# Substitutions in a nanobody against pyridoxamine 5'-phosphate oxidase

The target is pyridoxamine 5'-phosphate oxidase from Actinomycetota.

Target sequence: MGQVYEQIDGKIRDFLMAQRVFFVATAPSGADGHVNVSPKGLTDSFAVIGPHQVAYYEYGGSGIETMAHLRENGRIVLMVCAFDGPPKIYRLHGRGEAVLAEDPRAAELIAHFPAPPHVGLRSIVVIDVTRVSDSCGYGVPLMSYEGDRDLLVRF

Starting nanobody, numbered sequentially along the chain: QVQLVESGGGLVQAGGSLRLSCAASGSTFSINYNGWYRQAPGKERELVAAINAKSGKTYYADSVKGRFTISRDNAKNTVYLQMNSLKPEDTAVYYCAAISFELRALYWGQGTQVTVSS

Predicted starting complex, target first:
Amino acid sequence: MGQVYEQIDGKIRDFLMAQRVFFVATAPSGADGHVNVSPKGLTDSFAVIGPHQVAYYEYGGSGIETMAHLRENGRIVLMVCAFDGPPKIYRLHGRGEAVLAEDPRAAELIAHFPAPPHVGLRSIVVIDVTRVSDSCGYGVPLMSYEGDRDLLVRF
Amino acid sequence: QVQLVESGGGLVQAGGSLRLSCAASGSTFSINYNGWYRQAPGKERELVAAINAKSGKTYYADSVKGRFTISRDNAKNTVYLQMNSLKPEDTAVYYCAAISFELRALYWGQGTQVTVSS
């Protein structure tokens, strides 16, 4: 059983910003809908805006279910885990909104990221974080980072 | 080398107007967004207005809606901020910014002082 934190502190922020992949889960409100889980990568595509707010770049392709669920109920969880060094999992629960790349509010959000997005940005998902928790991560295997794939940028 | 050059700042009485300009030079890269930010002493930099360079769609902070207008002249690669009905709380250094997805770059101008006296 892990710990629950009041906010994203500096140690948690540094952990989150160091990881190369994170996972995003959303679900529809209805009993017949499917839970969606999406892996998210690409270096510099995640930002900690403040103690209760994060954002990530959403590119084209697999994000359409996420966008639909966010419009319906806003519920989202972001999970990040260590694949090297000491094991750890963080989960950030909250409410998310998709800000379309064409929306000029995107310019304000982009300033919080280490770098602007690649061409092909569909939206920026902004999450108001309501719960931060951890767990040990002992079951997460060790892995080495070999680089980002570039096929999504090409499309 | 991309350079953003602001002009048009200065001292103005409350209720007055100023027009800021920001010209981009030194490159022919595509710009996705232009923005105007401001920073008052002791405060964090805040977005005042933004424009999508392709669509022309605009955004304004609540504090300036109805008083400020951002626009862009694509032929001159220049963005403007028309500031009307100025208030003392609008006093700040105003910065223009440009974002290029092609270059993955955020560019800032040097800033121009706007001072509104009561």

All structures and binding outcomes here are computed, not measured.

## Y33I+N52H

Problem: If the binder carries Y33I+N52H, does its predicted binding get stronger?

Solution: Yes, and this candidate becomes the current lead. In CDR1, Tyr33 hydrogen-bonds to the backbone of target residues 101–103, whereas Ile33 simply packs against the target's helical Pro104 and Ala107. In CDR2, His52 replaces Asn52's hydrogen bond to target Glu102 with packing. The contacts alone do not explain the gain.

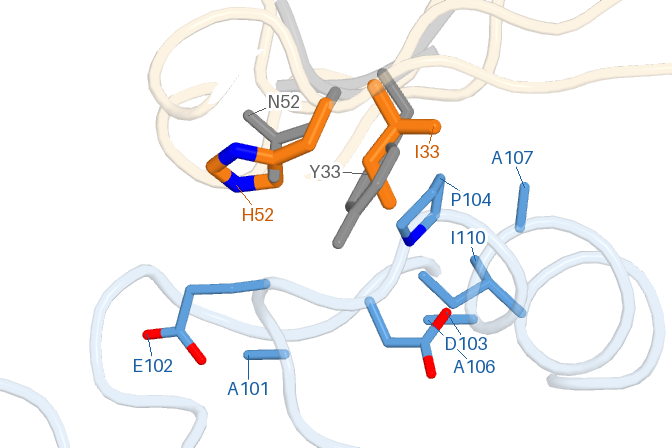
Y33I+N52H near target Glu102, Pro104 and Ala107, with old side chains gray, new ones orange and target residues blue. Dashes in these pictures mark polar contacts in a single prediction; the text counts only contacts that most of the models share.

## Y59S+F101I

Problem: Is Y59S+F101I bad news for predicted binding?

Solution: Yes, very bad, and no reliable pose emerges. In the current lead, CDR2's Tyr59 rests on target Pro104 and Arg105, while CDR3's Phe101 meets target Ile110, Pro117, Val119 and Leu121. Losing either ring could uncover a nonpolar surface.

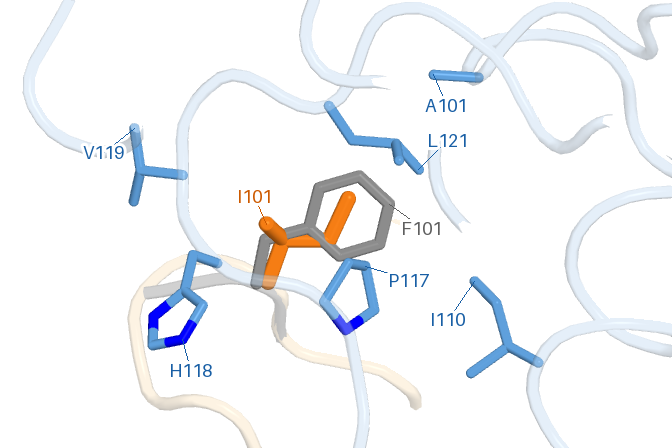
F101I near target Ile110, Pro117 and Leu121.

## I33M+T58I

Problem: Would I33M+T58I make modelled binding worse or better?

Solution: Worse. The binder's longer Met33 extends its reach to target Glu102 and Ala106, and its Arg104 gains a salt bridge with target Asp44. Binder position 58 only grazes target Pro104 either way. The added contacts leave the decline unexplained.

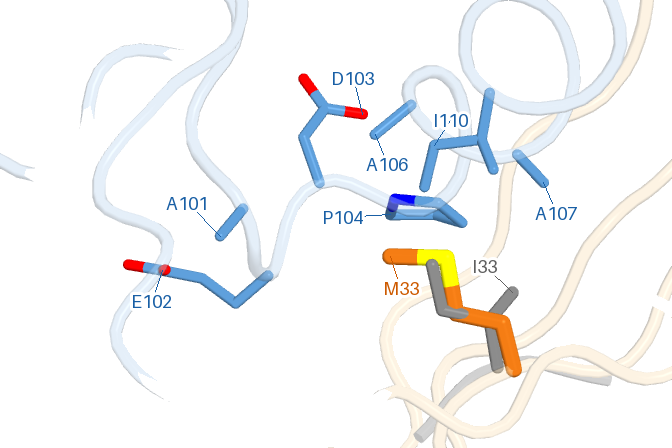
I33M near target Glu102, Pro104, Ala106 and Ala107.

## A50V+R104P

Problem: Following A50V+R104P, how does predicted binding compare with the current lead's?

Solution: It is far worse, with no dependable pose. Valine may crowd target Pro104, where CDR2's small Ala50 sits. Proline donates no hydrogen bonds, so it cannot replace those from CDR3's Arg104 to target His118 and the Pro116 backbone.

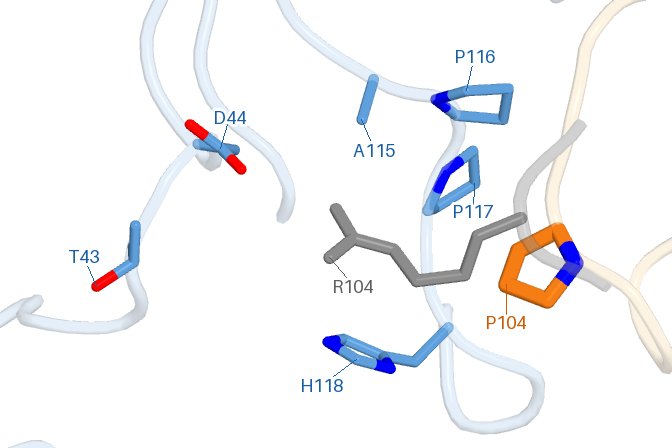
R104P laid onto the earlier pose, near target Pro116 and His118.

## A50L+F101L

Problem: With A50L+F101L as the only difference, does computed binding remain the same?

Solution: No, it falls sharply, and the pose is uncertain. The binder's Leu50 may be too bulky beside target Pro104, or its Leu101 may cover the patch around target Ile110 less well than a flat ring.

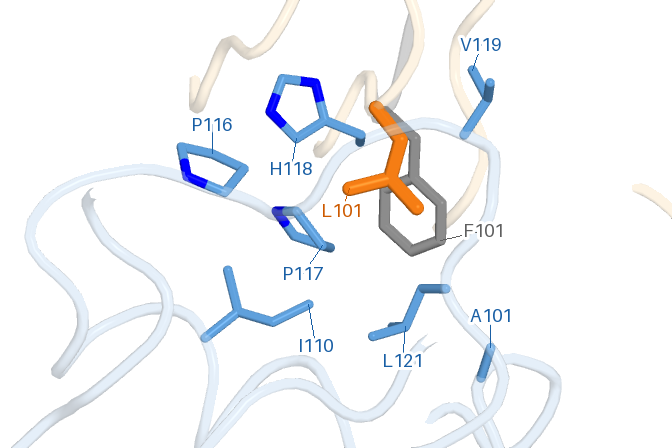
F101L laid onto the earlier pose, near target Ile110, Pro117 and Leu121.

## I51F+F101S

Problem: Does I51F+F101S strengthen predicted binding?

Solution: No, it weakens it greatly, leaving no credible pose. CDR2's Ile51 hardly meets target Pro104, so the likelier cause is a small, polar serine replacing binder Phe101 against nonpolar target residues, although the pair cannot be separated.

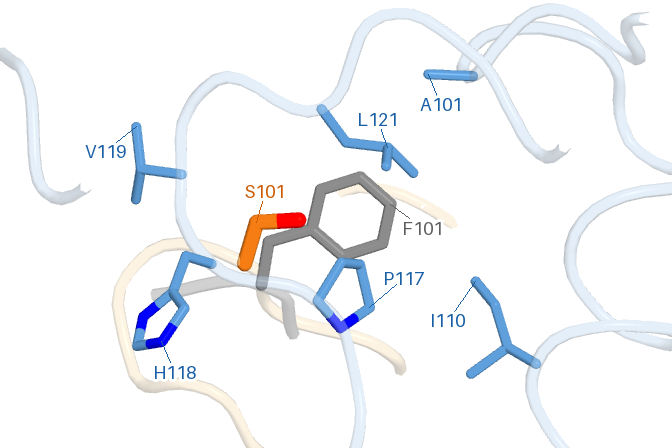
F101S near target Ile110, Val119 and Leu121.

## R104S

Problem: Is R104S bad news for modelled binding?

Solution: It is neither good nor bad, and the current lead stays. The binder's Ser104 gives up arginine's contacts with target Pro117 and His118 but keeps the hydrogen bond to the Pro116 backbone. The long, charged side chain appears dispensable.

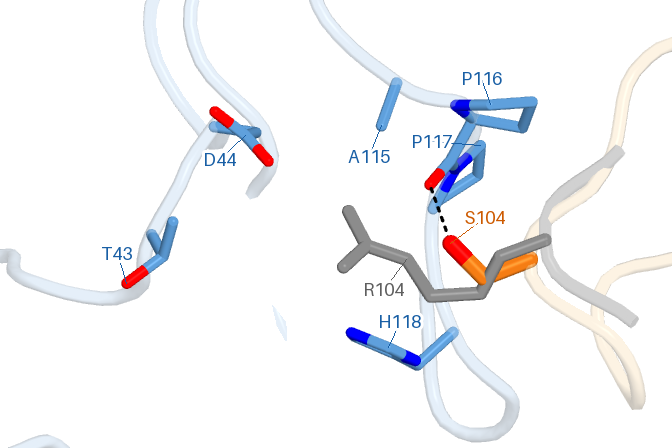
R104S near target Pro116, Pro117 and His118.

## R104Y

Problem: Would R104Y make the binder worse or better in the prediction?

Solution: Much worse. The binder's Tyr104 lies against target Pro116, Pro117 and His118 but loses arginine's hydrogen bonds, and its Phe101 trades target Val119 for Ala101. Comparison with serine suggests that the bond to target Pro116 matters more than added packing.

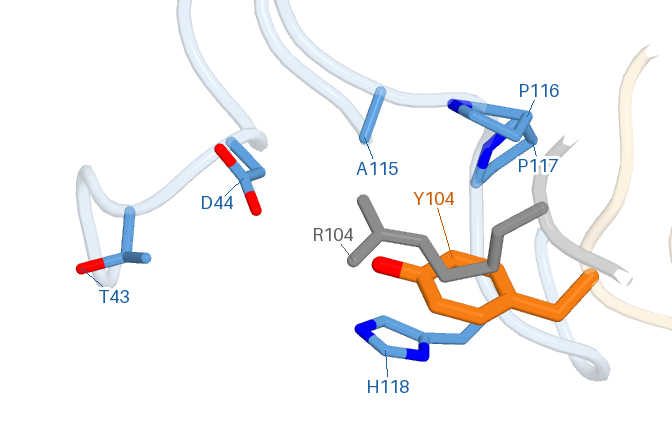
R104Y near target Pro116, Pro117 and His118.

## F101I+E102D

Problem: After F101I+E102D, how does computed binding compare?

Solution: It is far poorer, without a trustworthy pose. The binder's Glu102 only brushes target Val119, and aspartate preserves its charge. Suspicion falls again on losing the ring of binder Phe101, though that substitution is not isolated.

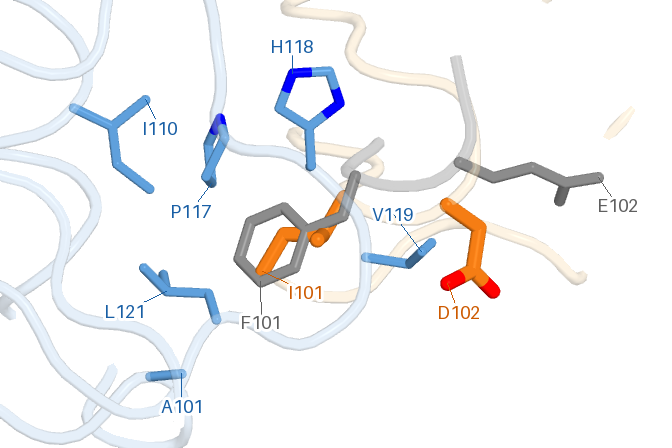
F101I+E102D near target Ile110, Val119 and Leu121.

## R104L

Problem: If R104L is the sole change, does predicted binding hold steady?

Solution: No, it drops steeply, and the binder has no reliable placement. Leucine's side chain cannot form hydrogen bonds, which fits the inference that this binder position needs a polar link to target Pro116.

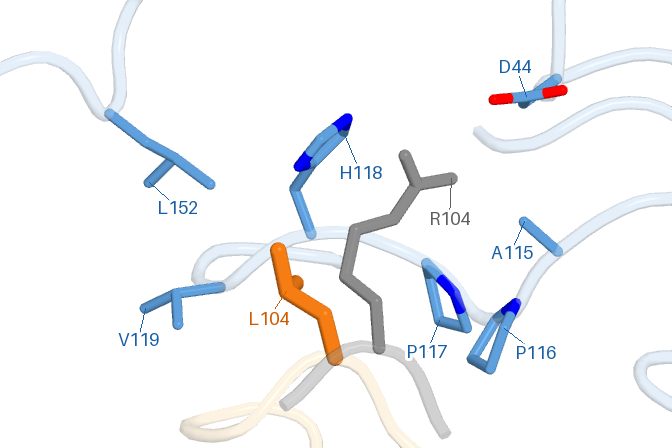
R104L near target Pro116, Pro117 and His118.

## A50R+I99A

Problem: With A50R+I99A, is binding expected to get stronger?

Solution: No, much weaker, with no convincing pose. Arginine brings bulk and charge to where binder Ala50 meets target Pro104. Alanine probably cannot match the reach of CDR3's Ile99 to target Ala107 and Ile110. Either could be responsible.

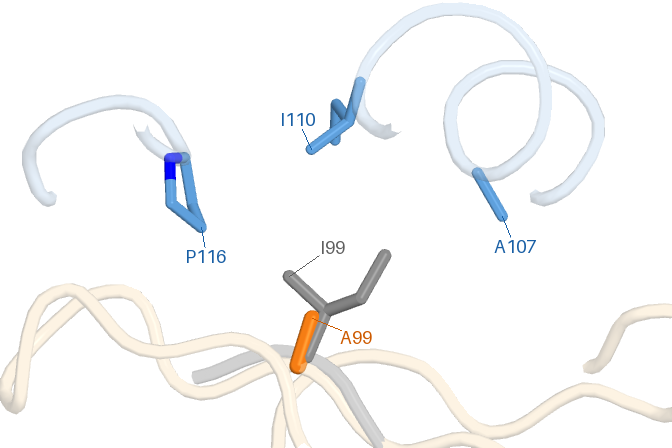
I99A laid onto the earlier pose, near target Ala107 and Ile110.

## S55R+L106D

Problem: Does S55R+L106D spell trouble for predicted binding?

Solution: Yes, serious trouble, and the pose is unresolved. CDR2's Ser55 only skims target Glu102, as CDR3's Leu106 does target Pro116. Arginine might complement the glutamate, but aspartate may be costly beside a nonpolar surface.

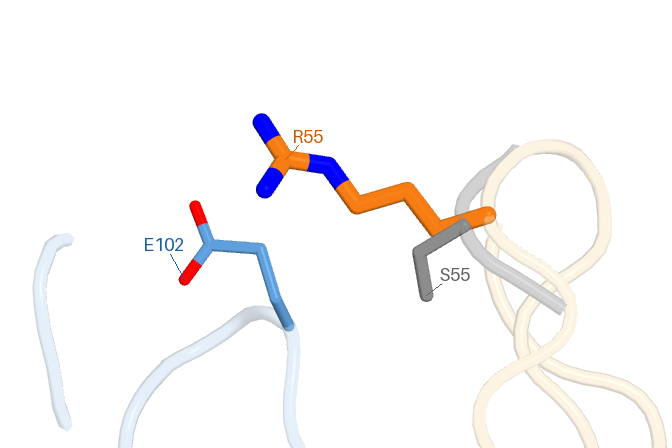
S55R laid onto the earlier pose, near target Glu102.

## I99V+R104E

Problem: Would I99V+R104E worsen or improve modelled binding?

Solution: It worsens it greatly, and no firm pose results. Valine shortens binder Ile99, which touches target Ala107 and Ile110. Glutamate at binder position 104 may be repelled by the backbone oxygen of target Pro116.

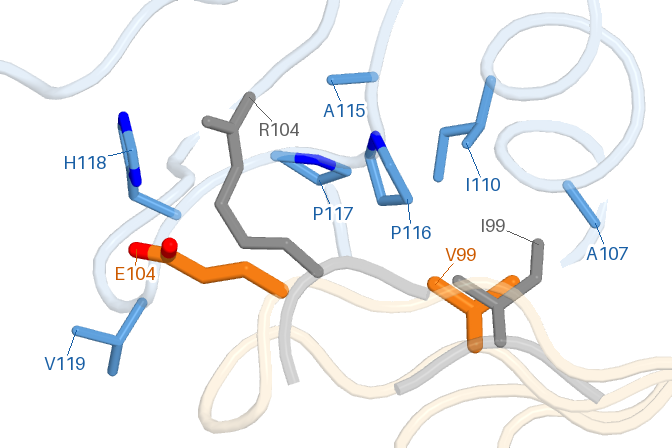
I99V+R104E near target Ala107, Ile110 and Pro116.

## S55M+L106M

Problem: Following S55M+L106M, how does the binder's predicted affinity compare?

Solution: It is better, and this candidate becomes the current lead. The binder's Met55 packs against target Glu102, which serine scarcely reaches, and its framework Leu47 gains contact with target Ala107. Binder Met106, like leucine, only grazes target Pro116. Fuller packing may explain the gain, but neither substitution is tested alone.

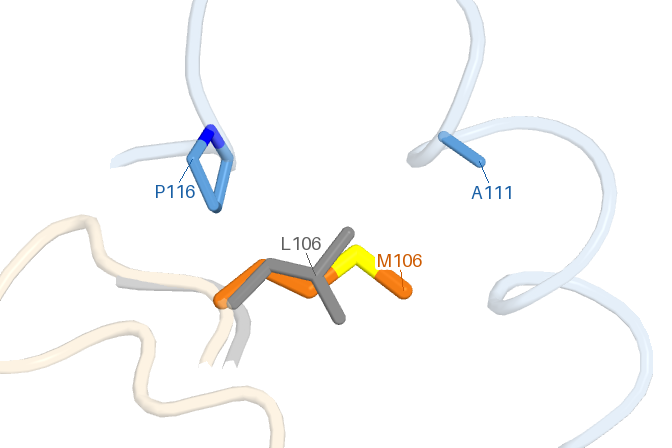
L106M near target Ala111 and Pro116.

## F101Y

Problem: With F101Y alone, does computed binding remain the same?

Solution: No, it increases, giving a new current lead. The binder's Tyr101 keeps ring contacts with target Ile110, Pro117 and Leu121. It now touches target Ala101 and hydrogen-bonds to its backbone, presumably through the hydroxyl. Packing against target Val119 gives way to a hydrogen bond between backbones. Tyrosine seems to suit a nonpolar patch with a polar edge.

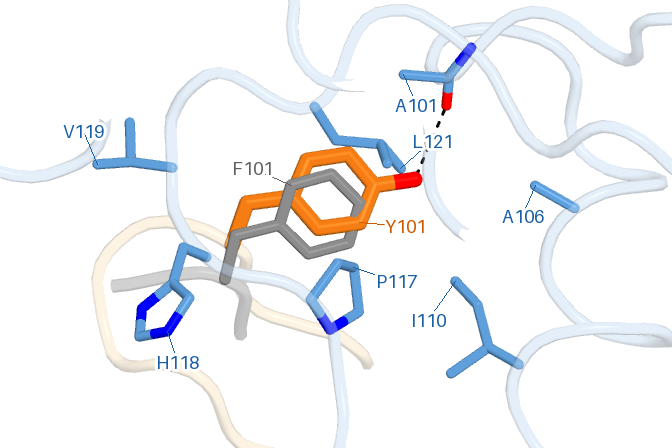
F101Y near target Ala101, Ile110, Pro117, Val119 and Leu121.

## I33L+M106K

Problem: If the binder carries I33L+M106K, does predicted binding strengthen?

Solution: No, it weakens severely, with no secure pose. In the current lead, Ile33 rests on target Pro104 and Met106 on target Ala111. Leucine's different branching may fit poorly, or lysine's charge may be unwelcome against the helix.

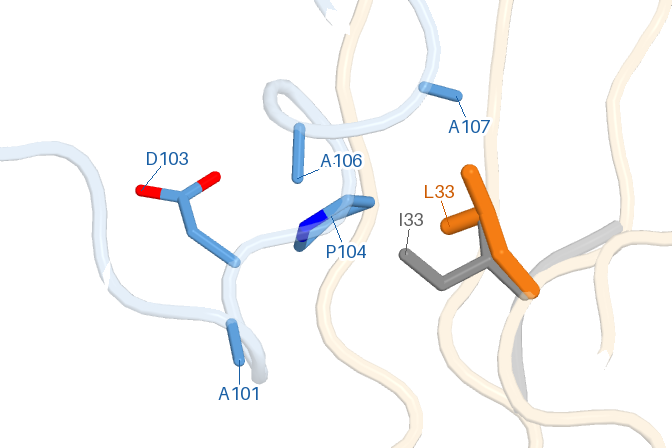
I33L laid onto the earlier pose, near target Pro104 and Ala107.

## K57M+R104W

Problem: Is K57M+R104W bad news for expected binding?

Solution: It is neither good nor bad, so the current lead stays. In CDR2, Met57 exchanges lysine's salt bridge with target Asp103 for packing against target Glu102. Binder Trp104 loses the hydrogen bond to target His118, keeps the one to Pro116, and packs more widely, reaching Val153. Binder Tyr59 gains packing with target Glu108, while Met106 shifts from target Ala111 to Pro116. Gains and losses may cancel.

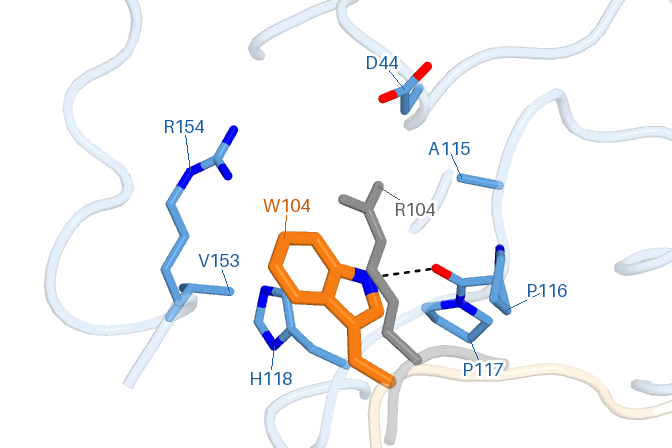
R104W near target Pro116, His118 and Val153.

## What this target wants

The best design carries Y33I+N52H+S55M+F101Y+L106M. It is predicted to bind far better than the start, with a confidently modelled interface.

Final sequence: QVQLVESGGGLVQAGGSLRLSCAASGSTFSININGWYRQAPGKERELVAAIHAKMGKTYYADSVKGRFTISRDNAKNTVYLQMNSLKPEDTAVYYCAAISYELRAMYWGQGTQVTVSS

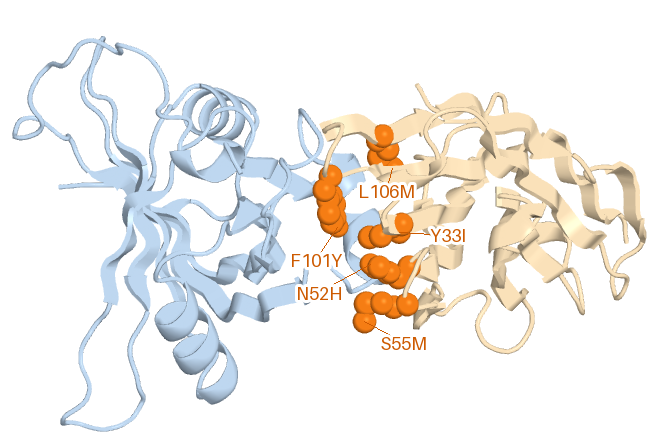
The final complex, with the target pale blue, the binder pale orange and substituted side chains as orange spheres.

The predictions favor covering the target helix from Pro104 to Ala111 with the binder's Ile33, Leu47, small Ala50, Tyr59, Ile99 and Met106. Binder Tyr37 and Tyr59 add hydrogen bonds to that helix, while His52, Met55 and Lys57 engage target Glu102 and Asp103.

Beside the target's Pro116–Leu121 loop, they favor an aromatic ring at binder position 101, preferably tyrosine. Binder position 104 appears to need a hydrogen bond to the target's Pro116 backbone, which arginine, serine and tryptophan retain. Tyrosine and leucine fare badly there.

The predictions also discourage removing the ring at binder position 101, enlarging Ala50, shortening Ile99 or placing a charge at 106, although these warnings all come from paired substitutions.